The binder covers a surface made of two adjoining parts: a strand near the target's N-terminus, and a helical face on which arginines and tyrosines lie among acidic residues. The target is a ParE-like toxin domain-containing protein from Acidobacteriota, and the binder is a nanobody. All structures and outcomes described here are computed from models of the interface, and none has been measured.

The target sequence is: MNRLRSFLTPGFRKLYGELPEHVQRQADEKYRLFRENPFHPPLEFQTKGKVWTVAIGRSYRAIARRIDDELHWVWTGSHEAYNSILKRFK

The starting nanobody is: EVQLQASGGGLVQPGGSLRLSCAASGIISNFLLMSWYRQAPGKQREVVATILRSGSTNYQDSVEGRFTISRDMAKNTVYLQMNSLKPEDTAVYFCNADIIGDYIEDYWGQGTQVTVSS

Co-folded model of the target and the binder:
């Protein structure tokens, strides 16, 4: 089957680089599992259908938008910041 | 562009050891992960061992305790030490790397044959 390509937006790259190093390692582990089955382990869907969210450990999240066969990773940050970002989608 | 060159395969008796090498032509600090895969005749290619850029490792259950993935950052090389080899380890072994650019892309090396027979 066709493989989803991950595009890392410039905004995402900046935010990822600001994560604590141990969180970056957790995100890399999550990516390893996700690489093997991009459709099986999606962690959460928003009710509007195209926003993918994933937990990174207990306190961090990442957000992607699916556009055709691509995942565009647009944001990552703390759980507290994630709650504020989610309000923008309501 | 990244090129991967796998080597170190051969014929070995059961219980023997081999060390595979995968040399990369690019700077491996950009590698998100590197993996060894294997493919036996008539079977699907399967992941055997993975090393993340953090140094963390993961193994297929059937090889854990016998195989060790490691790397030498100065030589841009990843290794697979295979001990206590069994006939069921007979396969072509491939190295693979996921690299961060605008997109995450993976690259494959050519395979190296490992044959374990009495």
């Amino acid at each position: 089957m066709n493989r989803l390509r991950s595009f890392l937006t410039p905004g995402f790259r900046k935010l990822y680089g600001e994560l604590p190093e141990h969180v970056q390692r957790q995100a890399d582990e999550k990516y390893r599992l996700f690489r093997e089955n991009p459709f099986h382990p999606p962690l959460e869907f928003q009710t509007k259908g195209k926003v993918w969210t994933v937990a990174i450990g207990r306190s961090y999240r990442a957000i992607a938008r699916r556009i055709d066969d691509e995942l565009h990773w647009v944001w990552t940050g703390s759980h507290e910041a994630y709650n504020s970002i989610l309000k923008r989608f309501k | 562009e990244v090129q991967l060159q796998a080597s170190g395969g051969g014929l070995v008796q059961p219980g023997g050891s081999l060390r595979l090498s995968c040399a990369a032509s690019g700077i491996i600090s950009n590698f998100l992960l590197m993996s060894w895969y294997r493919q036996a005749p008539g079977k699907q290619r399967e992941v055997v061992a993975t090393i993340l850029r953090s140094g963390s490792t993961n193994y297929q259950d059937s090889v854990e305790g016998r195989f060790t993935i490691s790397r030498d950052m100065a030589k841009n090389t990843v290794y697979l030490q295979m001990n206590s080899l069994k006939p069921e380890d007979t396969a072509v072994y491939f190295c693979n790397a996921d690299i961060i650019g605008d997109y995450i892309e993976d690259y494959w090396g050519q395979g190296t044959q490992v044959t374990v027979s009495s």

Numbering runs sequentially along each chain and follows no antibody convention. At the start, the binder's CDR1 and CDR2 rest on the helical face, chiefly from target R25 to R32. CDR3 forms backbone hydrogen bonds with target S6 and L8 and also reaches target R35. Each round alters the incumbent, the best design so far.

Round 1 makes the CDR3 edit Y103D, and predicted binding is greatly reduced. The binder's tyrosine lies against target R5, F7 and E70 and hydrogen-bonds to E70, whereas the variant cannot be placed with confidence. Aspartate probably fails to fill the ring's space while bringing a negative charge near that glutamate. The starting design remains the incumbent.

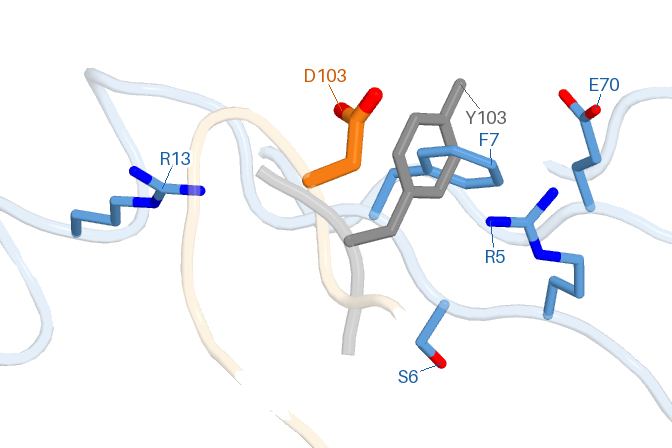
Y103D beside target R5, S6, F7, R13 and E70, with the old side chain gray, the new one orange and target residues blue. Here and below, any dashes link polar atoms that lie close in one sampled model; the text goes by what most predictions agree on, which may be fewer bonds.

In round 2, D106S in CDR3 brings a large predicted gain. The aspartate forms salt bridges with target R3 and R35, while serine only grazes M1 and R35. Elsewhere, binder Y37 gains a hydrogen bond to target E36, and binder Y103 and W108 settle against target S6 and M1 respectively, although binder D98 loses its packing against R35. The smaller, neutral residue may permit a fit worth more than its lost salt bridges. D106S is carried forward.

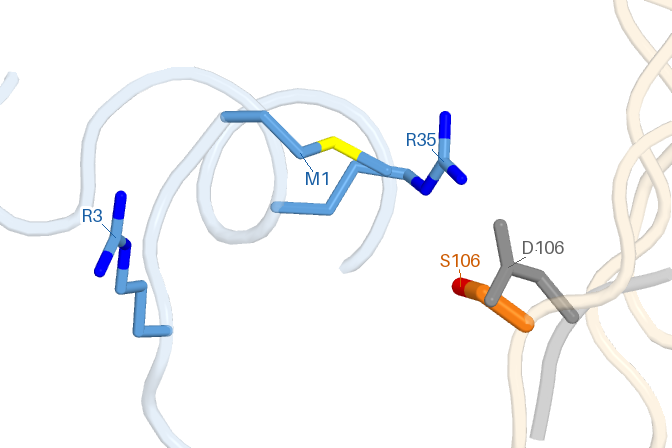
D106S with target M1, R3 and R35.

Round 3 introduces L32K/R53Y, which scores far below the incumbent. Binder L32 in CDR1 rests against target D28 and Y31, and binder R53 in CDR2 pairs with D28 and hydrogen-bonds to target Y16. No reliable complex emerges for the variant. Losing the arginine's salt bridge is a plausible cause, but so is placing a charge at the leucine's packing site.

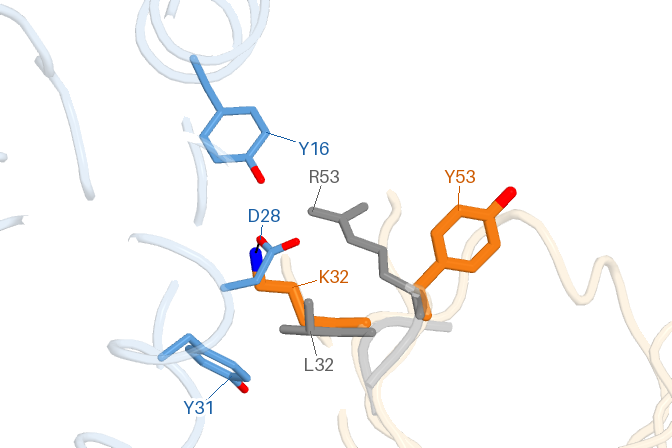
L32K/R53Y near target Y16, D28 and Y31.

N58I/Y103F, in round 4, is predicted to be very harmful. Both new side chains preserve the packing of the old, but binder position 58 in CDR2 loses its hydrogen bond to target R32, and position 103 loses its bond to target E70. Among other shifts, the bond from binder Y37 to target E36 disappears and one forms from binder S106 to target R35. Packing alone seems insufficient at one or both edited sites.

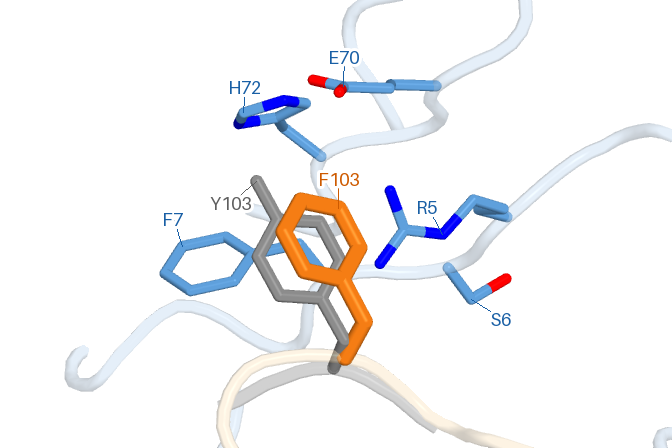
Y103F among target R5, S6, F7, E70 and H72.

Round 5 alters CDR2 with L52Y/S54E, at a large predicted loss. In the incumbent, binder L52 lies against target E29 and R32, and binder S54 against R25. The variant's placement is too uncertain to show what replaces these contacts. Tyrosine may crowd the helix, or glutamate may be repelled by the target's nearby acidic residues.

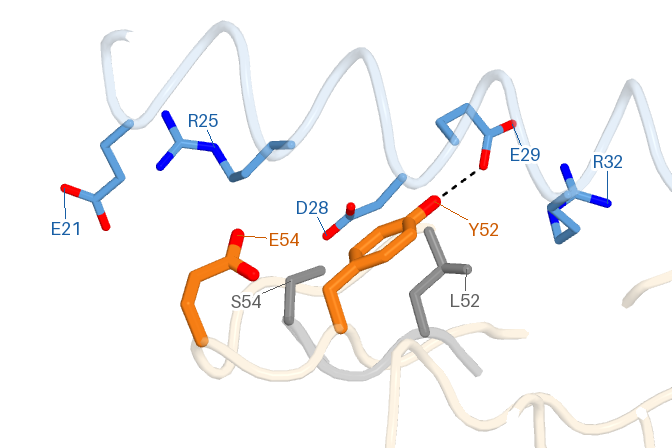
L52Y/S54E with target E21, R25, D28, E29 and R32.

With L32I in round 6, predicted binding is essentially unchanged. Isoleucine meets target D28 and Y31 just as leucine does, which suggests that this site accepts either branching pattern in an aliphatic side chain of this size. The incumbent keeps its leucine.

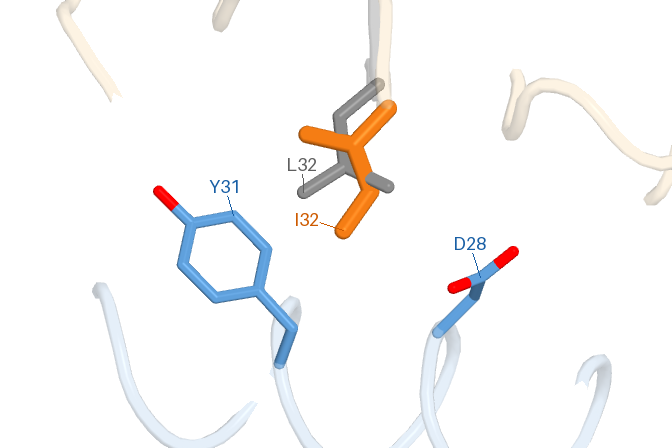
L32I beside target D28 and Y31.

Round 7 combines L52G/S106A, and predicted binding is sharply reduced. Glycine removes the side chain that covers target E29 and R32, and alanine removes the hydroxyl from a residue only loosely touching target M1 and R35. The model finds no dependable arrangement. Lost packing and a more flexible CDR2 offer a reasonable explanation, though the edits are not tested separately.

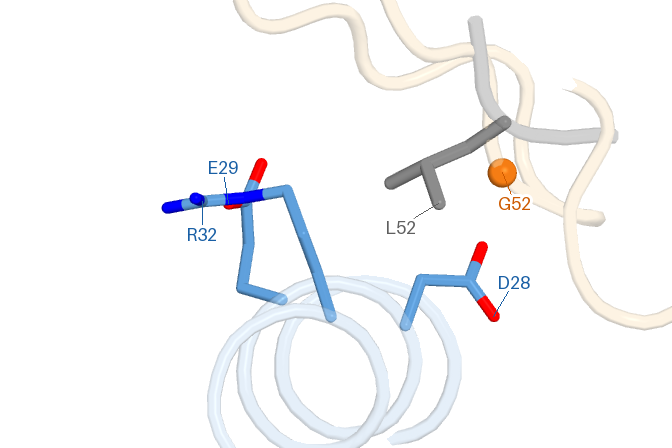
L52G with target D28, E29 and R32.

The CDR1 pair L33V/S35G in round 8 is predicted to be harmless, scoring about level with the incumbent. Valine keeps the leucine's contacts with target Y31 and R35 but no longer reaches R32, and glycine gives up a marginal contact with R35. Target R32 also loses packing from binder T50 and a hydrogen bond from N58, but gains a backbone hydrogen bond with binder S56, while binder L52 reaches target D28. These exchanges may roughly cancel. Neither edit is retained.

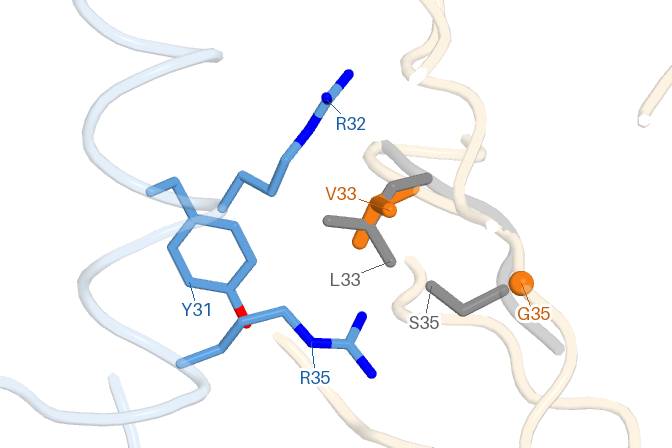
L33V/S35G near target Y31, R32 and R35.

In round 9, S35Q/R53Y produces a heavy predicted loss. The variant has no trustworthy bound position, and it again lacks the arginine that engages target Y16 and D28. The recurrence of R53Y casts suspicion on that edit, although glutamine could also be too large for a site where the binder's serine just brushes target R35.

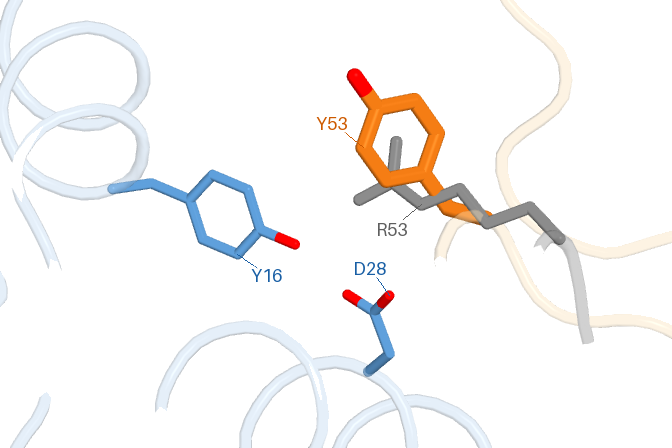
R53Y beside target Y16 and D28.

Round 10 makes the CDR2 edits L52M/N58H, and predicted binding is improved. Methionine keeps the contacts with target E29 and R32 and extends to D28. Histidine preserves the packing and hydrogen bond with R32 and adds both with E29. Some packing is lost elsewhere, from binder L33 and D98 on target Y31 and from binder Y103 on target S6. A flexible side chain and a polar ring together appear to cover this charged stretch of helix more fully. Both edits enter the incumbent.

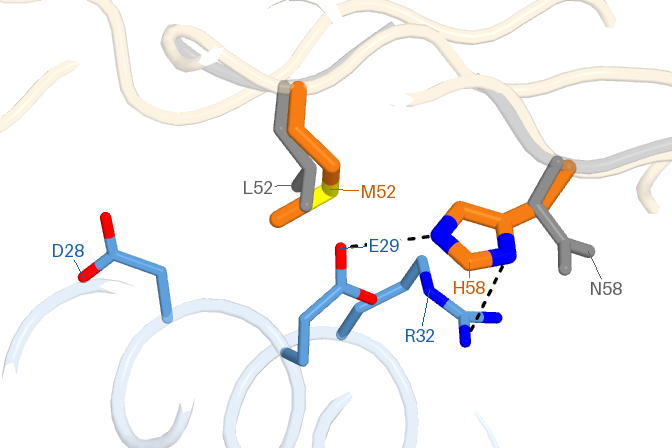
L52M/N58H with target D28, E29 and R32.

F31I/I100V, in round 11, scores above the incumbent. Binder position 31 in CDR1 has no persistent contact with the target before or after, and position 100 in CDR3 stays at the margin of target L8. The contacts do not explain the predicted gain. Both edits are carried forward.

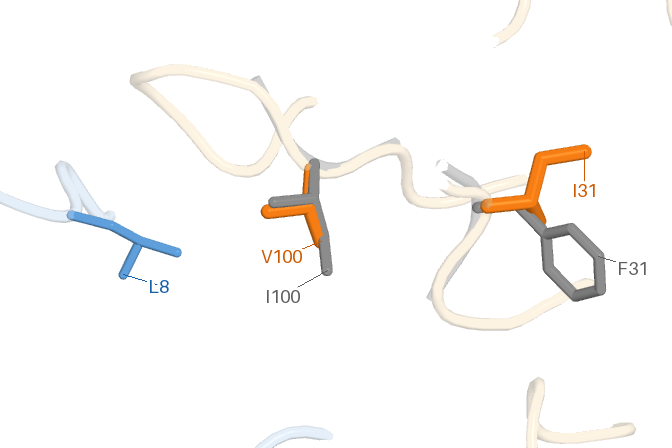
I100V and F31I, shown with target L8.

Round 12 brings D98Y/Y103F to CDR3 and is predicted to be severely harmful. Binder D98 forms a salt bridge with target R35, and binder Y103 hydrogen-bonds to target E70. The edits remove the carboxylate and the hydroxyl, and the resulting complex is not modelled with confidence. Either loss could be responsible, as could the added bulk at position 98.

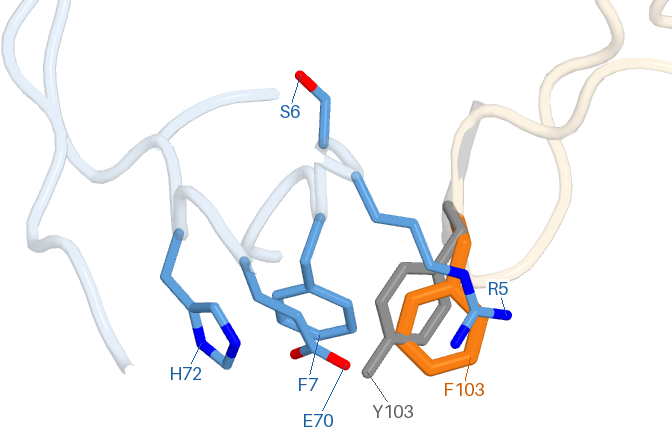
Y103F, laid onto the earlier design's pose, with target R5, S6, F7, E70 and H72.

For L32F/I104V in round 13, predicted binding is much reduced. Phenylalanine still lies against target D28 and Y31. Valine keeps the backbone hydrogen bond to target S6 and the packing against L8 and Y31, and adds packing against S6. These contacts leave the loss unexplained, though the same neighbours can conceal a poorer fit from a larger ring or a shorter branch.

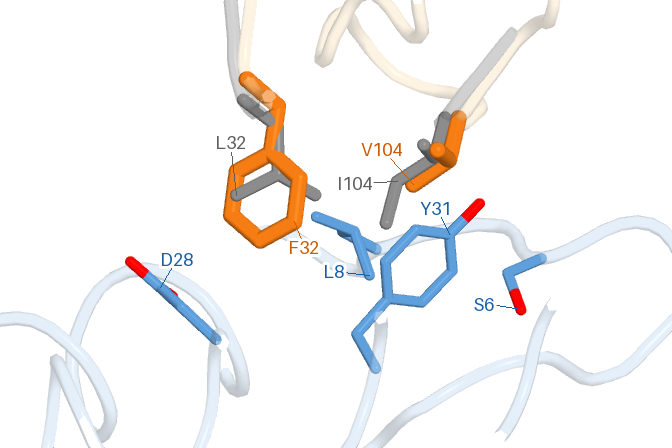
I104V and L32F among target S6, L8, D28 and Y31.

Round 14 tests I104D alone, and the variant scores far below the incumbent. The isoleucine pairs its backbone with target S6 and sets its side chain against L8 and Y31. With aspartate, no convincing binding mode is found. The likely cost is that of putting a charge into a hydrophobic contact, which may also unsettle the backbone pairing.

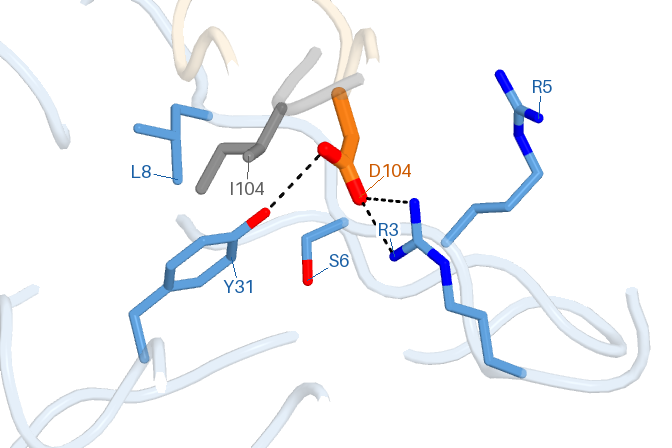
I104D with target R3, R5, S6, L8 and Y31.

In round 15, M52N/R53L gives a large predicted loss. Asparagine is shorter and more polar than the methionine spanning target D28, E29 and R32, and leucine cannot reproduce the arginine's bonds to target Y16 and D28. The variant's position is unresolved. The result fits a need for binder R53, but a second edit again prevents a firm attribution.

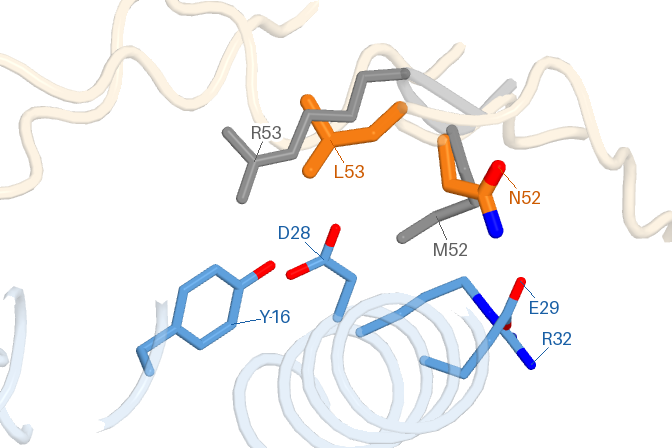
M52N/R53L, laid onto the earlier design's pose, with target Y16, D28, E29 and R32.

S54W/Y103Q, in round 16, is predicted to be strongly harmful. Tryptophan extends the serine's contact with target R25 to E21 and D28 and hydrogen-bonds to D28. Glutamine, however, keeps only target F7 of the tyrosine's partners. Binder D102 and E105 also lose their salt bridges to target R13 and R5 respectively. The weakened hold of CDR3 seems to outweigh any benefit on the helix, although the tryptophan may carry a cost of its own.

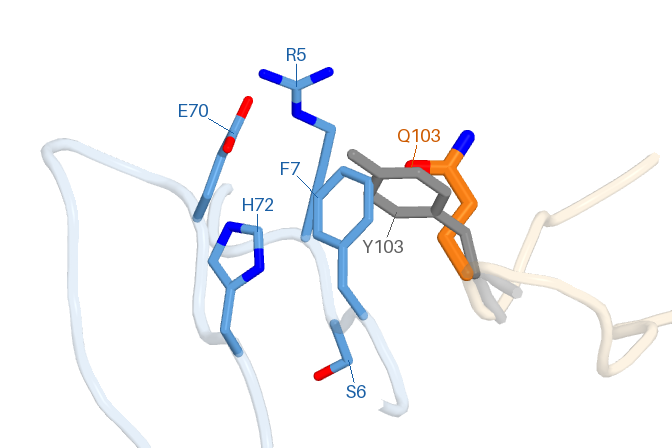
Y103Q among target R5, S6, F7, E70 and H72.

Round 17 makes the single edit D98G, and predicted binding is greatly reduced. Glycine removes both the packing and the salt bridge with target R35, and the binder can no longer be positioned reliably. The loss belongs to this position alone, and probably reflects the missing charge pair, a looser CDR3 backbone, or both. The incumbent stands.

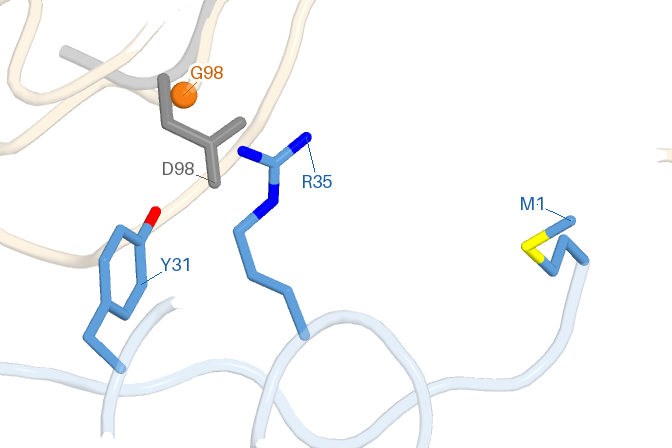
D98G near target M1, Y31 and R35.

The best design overall is the incumbent from round 11, which carries F31I/L52M/N58H/I100V/D106S. Its predicted binding is greatly improved over the start, and its interface is modelled with confidence.

Its sequence is: EVQLQASGGGLVQPGGSLRLSCAASGIISNILLMSWYRQAPGKQREVVATIMRSGSTHYQDSVEGRFTISRDMAKNTVYLQMNSLKPEDTAVYFCNADIVGDYIESYWGQGTQVTVSS

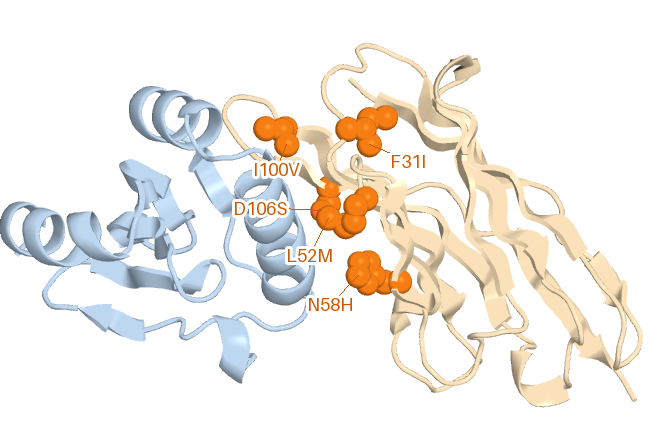
The whole final complex, with the target pale blue, the binder pale orange and side chains that differ from the start as orange spheres.

The predictions favor a binder that holds the strand and the helical face together. Along the strand, binder D102 and I104 supply backbone hydrogen bonds, with isoleucine's hydrophobic side chain against target L8 and Y31. Binder position 103 is best served by tyrosine, whose ring covers target R5 and F7 and whose hydroxyl can reach E70. Around target R35, the favored arrangement is aspartate at binder position 98 but a small, neutral serine at 106, so an additional salt bridge is not necessarily an advantage.

On the helical face, the models favor leucine or isoleucine at binder position 32, and methionine at 52 together with histidine at 58 to engage target D28, E29 and R32. They also support keeping arginine at 53 for target Y16 and D28, although it is only ever replaced alongside another edit. Binder I31 and V100 help as a pair, for no evident reason at the interface. The clearest things to avoid are aspartate at 103 or 104 and glycine at 98. Paired edits also argue, less decisively, against glycine, asparagine or tyrosine at 52, glutamate or tryptophan at 54, and giving up the hydrogen bonds at 58 and 103 for packing alone.